# Shaping a nanobody against a PepSY domain protein

The target was a bacterial PepSY domain-containing protein: MKQLVIGLALLGVASSAYAKKDCTNEPKEKWMQEAEFKKKVEAEGYKITKFKQPGTCYEIYGTNKDGKKVEIYFNPVDGSIVKEK

The starting binder was a nanobody of 121 residues: DVQLVESGGGLVQAGGSLRLSCAASGFTVSKHNMYWGRQAPGKGREWVSFINDSGDRIAYASSVKGRFTISRDNAKNTLYLQMNNLKPEDTALYYCAKSDSKSGGYRYISWGQGTQVTVSS

Folding the sequences together gives this model.
Amino acid sequence: MKQLVIGLALLGVASSAYAKKDCTNEPKEKWMQEAEFKKKVEAEGYKITKFKQPGTCYEIYGTNKDGKKVEIYFNPVDGSIVKEK
Amino acid sequence: DVQLVESGGGLVQAGGSLRLSCAASGFTVSKHNMYWGRQAPGKGREWVSFINDSGDRIAYASSVKGRFTISRDNAKNTLYLQMNNLKPEDTALYYCAKSDSKSGGYRYISWGQGTQVTVSS
Repeated sequence: MKQLVIGLALLGVASSAYAKKDCTNEPKEKWMQEAEFKKKVEAEGYKITKFKQPGTCYEIYGTNKDGKKVEIYFNPVDGSIVKEK
Repeated sequence: DVQLVESGGGLVQAGGSLRLSCAASGFTVSKHNMYWGRQAPGKGREWVSFINDSGDRIAYASSVKGRFTISRDNAKNTLYLQMNNLKPEDTALYYCAKSDSKSGGYRYISWGQGTQVTVSS
């Protein structure tokens, strides 16, 4: 029997390491829960059309409060903006 | 220079109330999105509440909704957090922050030392 679970777990870890975005040095235990993060940014007026977690960032695609398209990388610990595209 | 000075923390029994203040200088609070955050020992920073520049958008973290109220006094350039029905899990160092993003998010610029809230059971 092959150990496919271990190999897939390594690929999953490698994918996270490949994101190359660096928004925080804090471990995931200190990150805002994804649901709470989405609630915060929606309250700020964003409409989220796609959510991703590249590297140590939360990333949204969507629109801002003015309806303009945005792609934004957030620090997942405190929900602050790291980069806007 | 931008400064934010938090005050009003203290020791309170569960079920009690406190009102936190955040006195701002070096900028006008009504021109920025303003936030309350908190950090419990051994935990990451948690957003608590948000008020936008015009004051017509207000939001709360799920853990405090219905118990906490954010407000501000533009004449005194001061942000407030009224905390009612306090619970031991509300024990934390509380900070205010201002947004430096035009998209409605925020970046931490600076904050004071924070104000400690300790809720005993």

The site included a target helix carrying K40, A43 and E44, the adjoining G45 and Y46, and a stretch from D78 to E84. Initially, the nanobody's Y35, W47 and F50 lay against the helix, while its CDR3 loop reached Y46 and that later stretch. Numbering is sequential along each chain and follows no antibody scheme.

All structures and binding outcomes here were computed, not measured. Each step changed the best nanobody so far, called the reference, and only improvements were carried forward.

## CDR2 and CDR3

Step 1 changed A to F at position 59 and R to L at position 107. Binding was predicted to worsen. The original residues had only grazed target A43 and I81, respectively, and the variant could not be placed reliably, leaving the cause unclear.

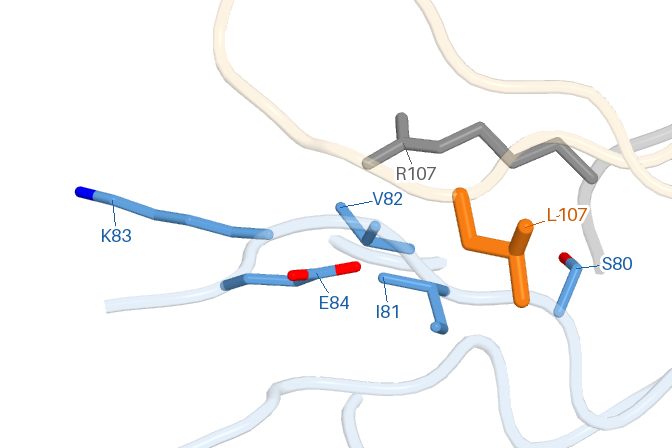
R to L at position 107 near target I81 and E84, with the old side chain gray, the new one orange and target residues blue. Here and below, any dashes link polar atoms that lie close in one sampled model; only those that persist from model to model count as bonds in the text.

Step 2 combined S to T at position 101 with G to R at position 104. The prediction classed the pair as affinity-reducing. Binder S101 had hydrogen-bonded to target E84, and G104 had brushed target Y46. Extra bulk may have disturbed the loop, but no dependable pose emerged to show it.

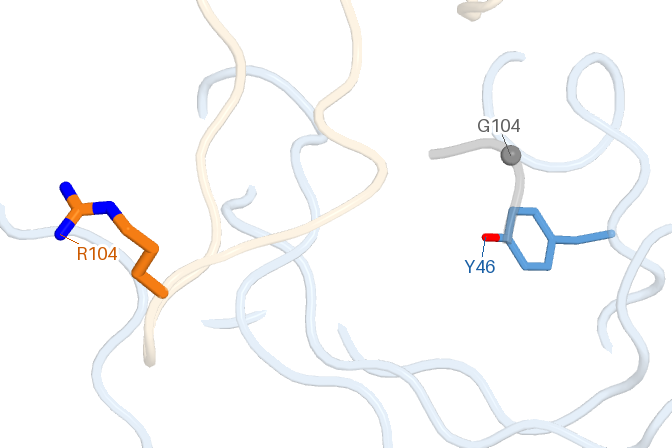
G to R at position 104, beside target Y46.

## Around target E44

Step 3 changed N to Y at position 33, in CDR1. The modelled complex strengthened, and this became the reference. Where N33 had made no steady contact, Y33 rested against target E44 and hydrogen-bonded to its backbone, probably helped by tyrosine's longer reach. Binder Y106 also traded its contact with target S80 and its backbone bond to I81 for packing against E44 and Y46.

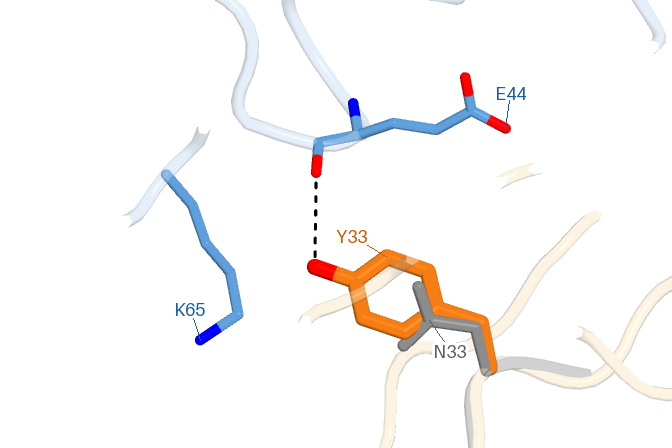
N to Y at position 33, with target E44 and K65.

Step 4 changed Y to R at both positions 35 and 106. Predicted binding worsened sharply. Both tyrosines had packed against target E44 and hydrogen-bonded to it. Arginine might seem a natural partner for glutamate, but the variant found no convincing pose, suggesting that charge could not replace one or both rings.

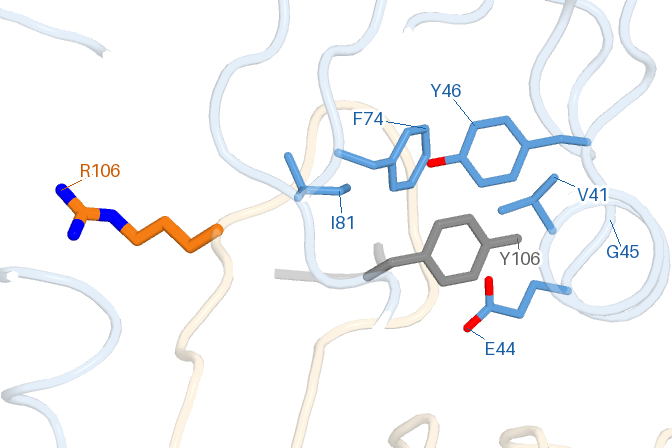
Y to R at position 106, near target E44, Y46 and I81.

## CDR3 and its neighbors

Step 5 paired S to K at position 101 with G to P at position 104. The pair was computed to be affinity-enhancing and was kept. Position 101 had no steady contact before or after, while P104 nestled against target K65, which glycine had only skimmed. Proline may also have stiffened the loop, though the two effects were not separated.

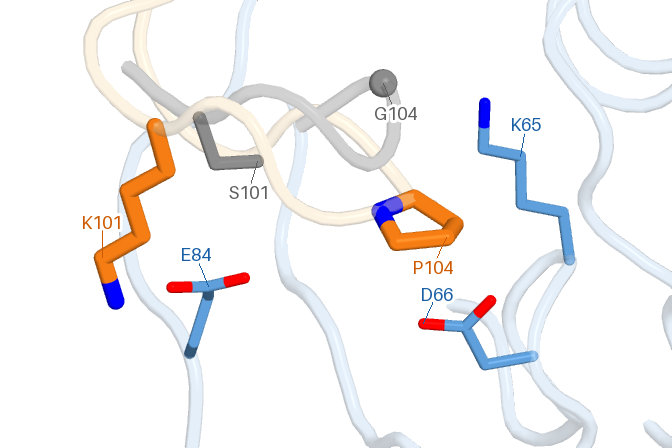
G to P at position 104 and S to K at position 101, with target K65, D66 and E84.

Step 6 changed Y to F at position 108. With the hydroxyl gone, the modelled complex weakened. The tyrosine had held no steady contact in this reference, and phenylalanine merely brushed target D78, so the contacts did not explain the loss.

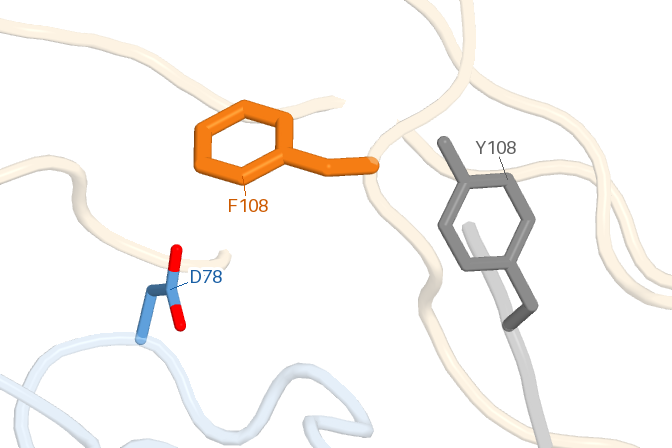
Y to F at position 108, beside target D78.

Step 7 changed Y to S at position 33 and G to S at position 105. Binding was predicted to be much worse, with no trustworthy pose. Serine was probably too short to reproduce Y33's hold on target E44, although replacing G105, which lightly touched target I81, could also have mattered.

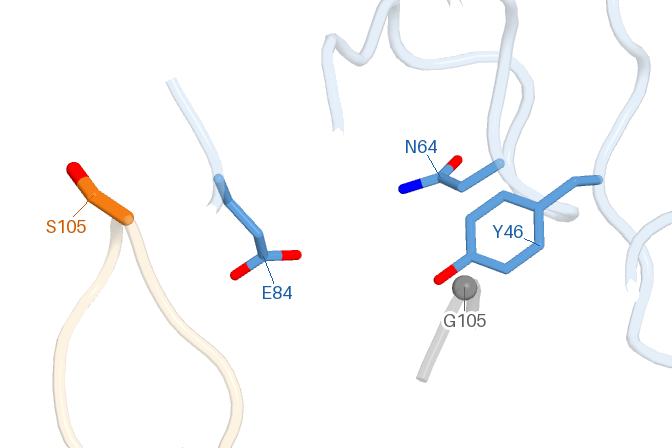
G to S at position 105, with target Y46, N64 and E84.

Step 8 combined P to G at position 104 with R to L at position 107. The prediction was strongly affinity-reducing, and the variant's placement was uncertain. In the reference, P104 had leaned on target K65, while R107 had packed against target I81 and formed a salt bridge with E84. Glycine lacks the ring and leucine the charge, so either could have been costly.

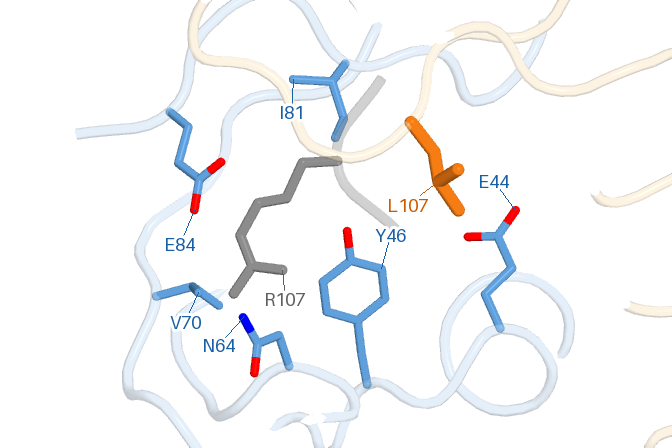
R to L at position 107, near target Y46, I81 and E84.

Step 9 changed S to Q at position 99. Owing to this change, the computed complex weakened greatly and had no clear pose. S99 had made no steady target contact, so the interface offered no explanation; perhaps glutamine crowded the base of CDR3.

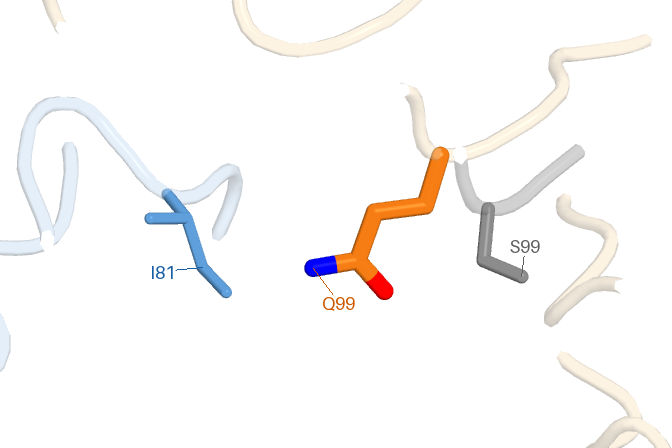
S to Q at position 99, with target I81.

Step 10 changed N to S at position 52 and S to G at position 103. Predicted binding improved, and both joined the reference. Position 52 remained without a steady partner and G103 only grazed target K65, but binder R107 gained a hydrogen bond to the backbone of target V82. Glycine may have let the loop settle differently, though neither change was tested alone.

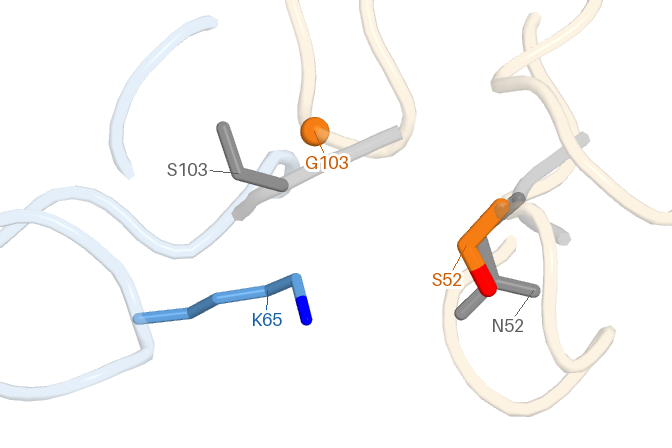
S to G at position 103 and N to S at position 52, with target K65.

Step 11 changed P to Y at position 104. It was modelled as strongly affinity-reducing. Proline by now sat against target E44 and Y46, whereas tyrosine reached target N64, K68 and V70 and made a backbone hydrogen bond to E84. Binder Y35 lost its packing on target E44, and Y106 lost its contacts with target D78 and S80. The new contacts apparently could not repay those losses.

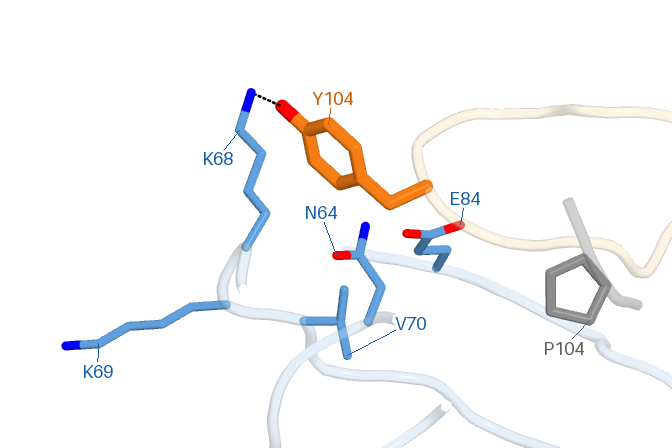
P to Y at position 104, with target N64, K68, V70 and E84.

## The target helix and the stretch around I81

Step 12 changed F to R at position 50 and Y to N at position 108. The predicted complex weakened greatly, leaving no reliable pose. F50 had covered target A43 and E44, while Y108 had only skirted target D78 and S80. Putting a charged group into a packed spot was a plausible cause, but position 108 had already proved sensitive.

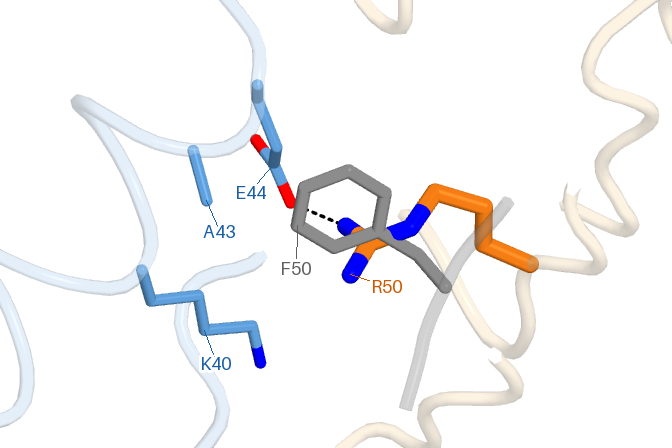
F to R at position 50, with target K40, A43 and E44.

Step 13 changed R to W at position 57. Computed binding fell steeply, and the variant could not be positioned with confidence. R57 had hydrogen-bonded to the backbone of target A43 and lain against G45. Helix ends like this expose carbonyl oxygens, which a flexible arginine could probably reach more easily than a bulky tryptophan.

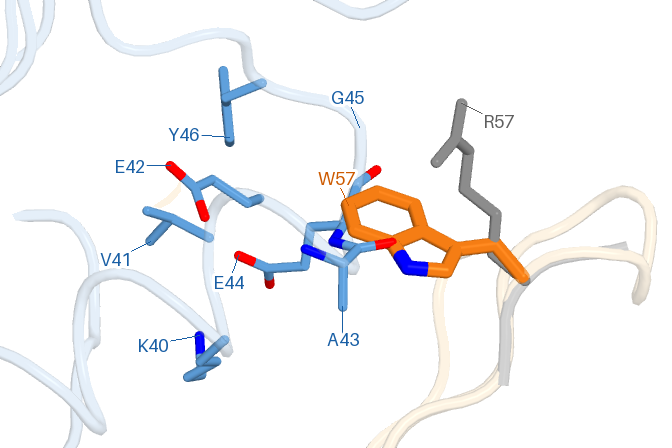
R to W at position 57, near target A43, E44 and G45.

Step 14 changed Y to N at position 33 and K to S at position 101. These reversions were predicted to be strongly affinity-reducing. They removed Y33's contacts with target E44 and a salt bridge that K101 now made with target E84. Neither replacement found a steady partner, and the pose shifted.

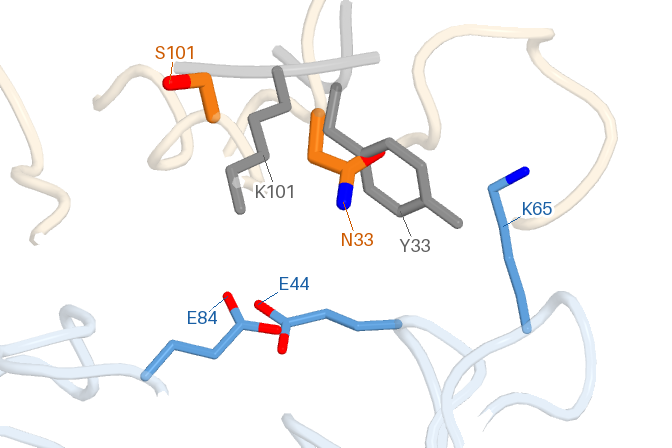
Y to N at position 33 and K to S at position 101, with target E44, K65 and E84.

Step 15 paired R to K at position 57 with Y to L at position 106. Together they weakened the modelled complex. Lysine kept the charge but lost the bond to target A43's backbone. Leucine still touched target S80 but lacked Y106's hydrogen bonds to the backbones of target D78 and I81. Preserving charge and hydrophobic contact was apparently not enough.

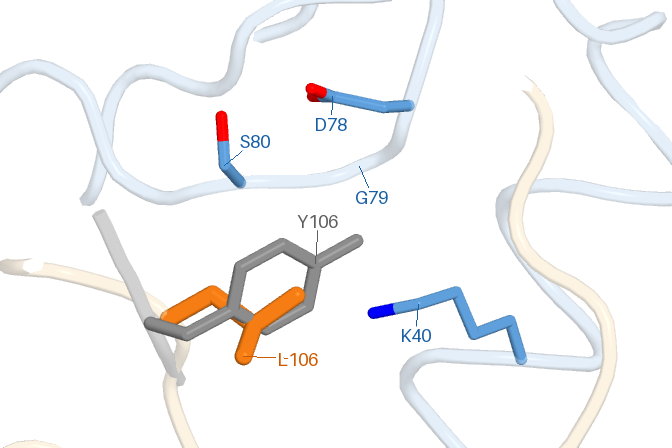
Y to L at position 106, near target D78, G79 and S80.

Step 16 changed Y to N at position 33 alone. Predicted binding worsened greatly. Asparagine scarcely reached target E44, the pose moved, and binder P104 left target E44 and Y46. This isolated Y33's importance and suggested that it helped hold the whole nanobody in place.

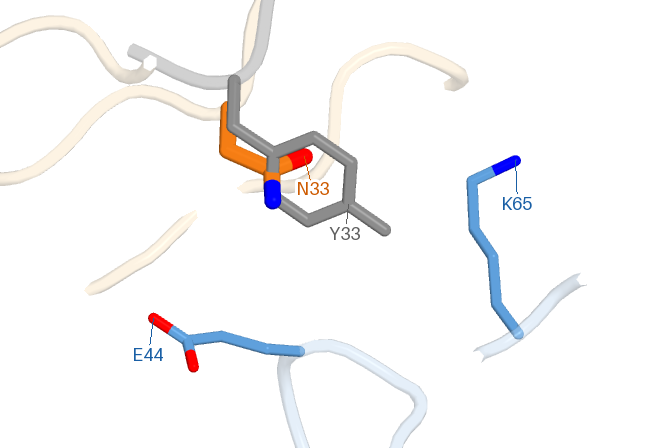
Y to N at position 33, with target E44 and K65.

Step 17 combined Y to F at position 33 with F to M at position 50. The computed verdict was strongly affinity-reducing. Both replacements kept their packing on the helix, but F33 could not hydrogen-bond to target E44's backbone. The missing hydroxyl was a likely cause, although methionine may have contributed, as may a new close approach between the like charges of binder K65 and target K39.

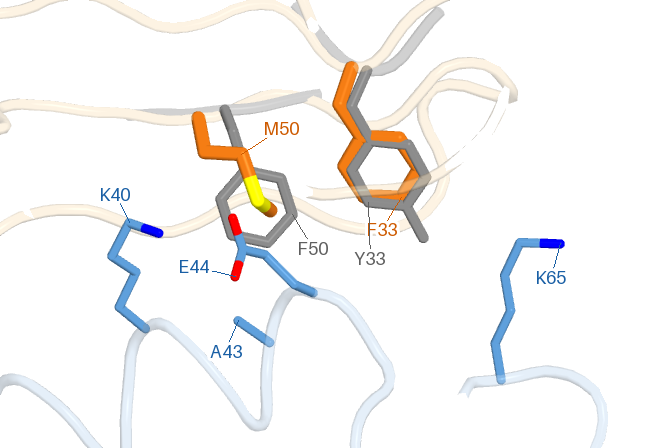
F to M at position 50 and Y to F at position 33, near target K40, A43 and E44.

Step 18 changed Y to K at position 106 and Y to T at position 108. Owing to the pair, the predicted complex became far weaker. K106 only brushed target I81 and V82, and T108 had no steady contact. The pose shifted, and new CDR3 backbone bonds apparently did not offset lost contacts, including binder R45 with target D78 and binder R57 with target A43.

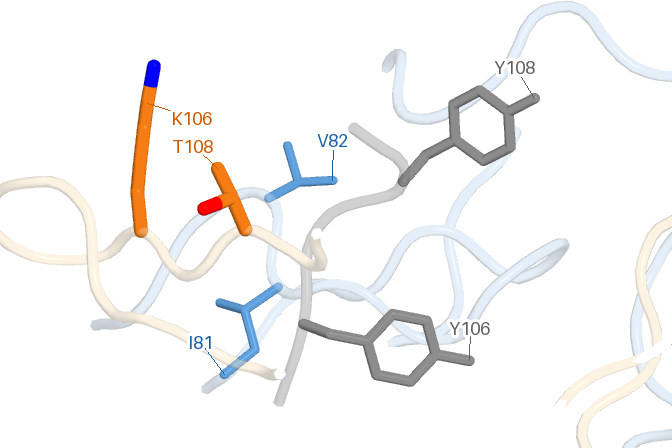
Y to K at position 106 and Y to T at position 108, with target I81 and V82.

## The whole interface

The best design came from step 10 and carried Y33, S52, K101, G103 and P104. Its predicted binding was far better than the starting nanobody's, with moderate confidence in the modelled interface.

Its sequence was: DVQLVESGGGLVQAGGSLRLSCAASGFTVSKHYMYWGRQAPGKGREWVSFISDSGDRIAYASSVKGRFTISRDNAKNTLYLQMNNLKPEDTALYYCAKSDKKGPGYRYISWGQGTQVTVSS

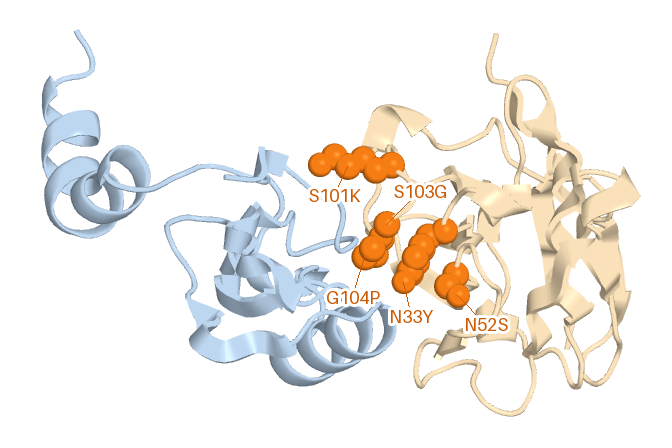
The final complex, with the target pale blue, the binder pale orange and side chains that differ from the start as orange spheres.

The predictions favored a binder that surrounded target E44 with rings: tyrosines at 33 and 35 for packing and hydrogen bonds, phenylalanine at 50 and a compact proline at 104. Nearby, binder W47 covered target M32 and K40, and arginine at 57 bonded to the end of the helix. Single changes gave the clearest support for Y33, R57 and P104.

Along the target's D78 to E84 stretch, the favored design used tyrosine at 106 and arginine at 107 to engage the backbone, with binder R45 and K101 pairing with target D78 and E84, respectively. That evidence rested on contacts and paired changes.

The predictions argued against swapping interface aromatics for charged residues, shortening position 33, adding bulk at 57, 99 or 104, and removing the hydroxyl at 108, even though positions 99 and 108 had little direct contact with the target.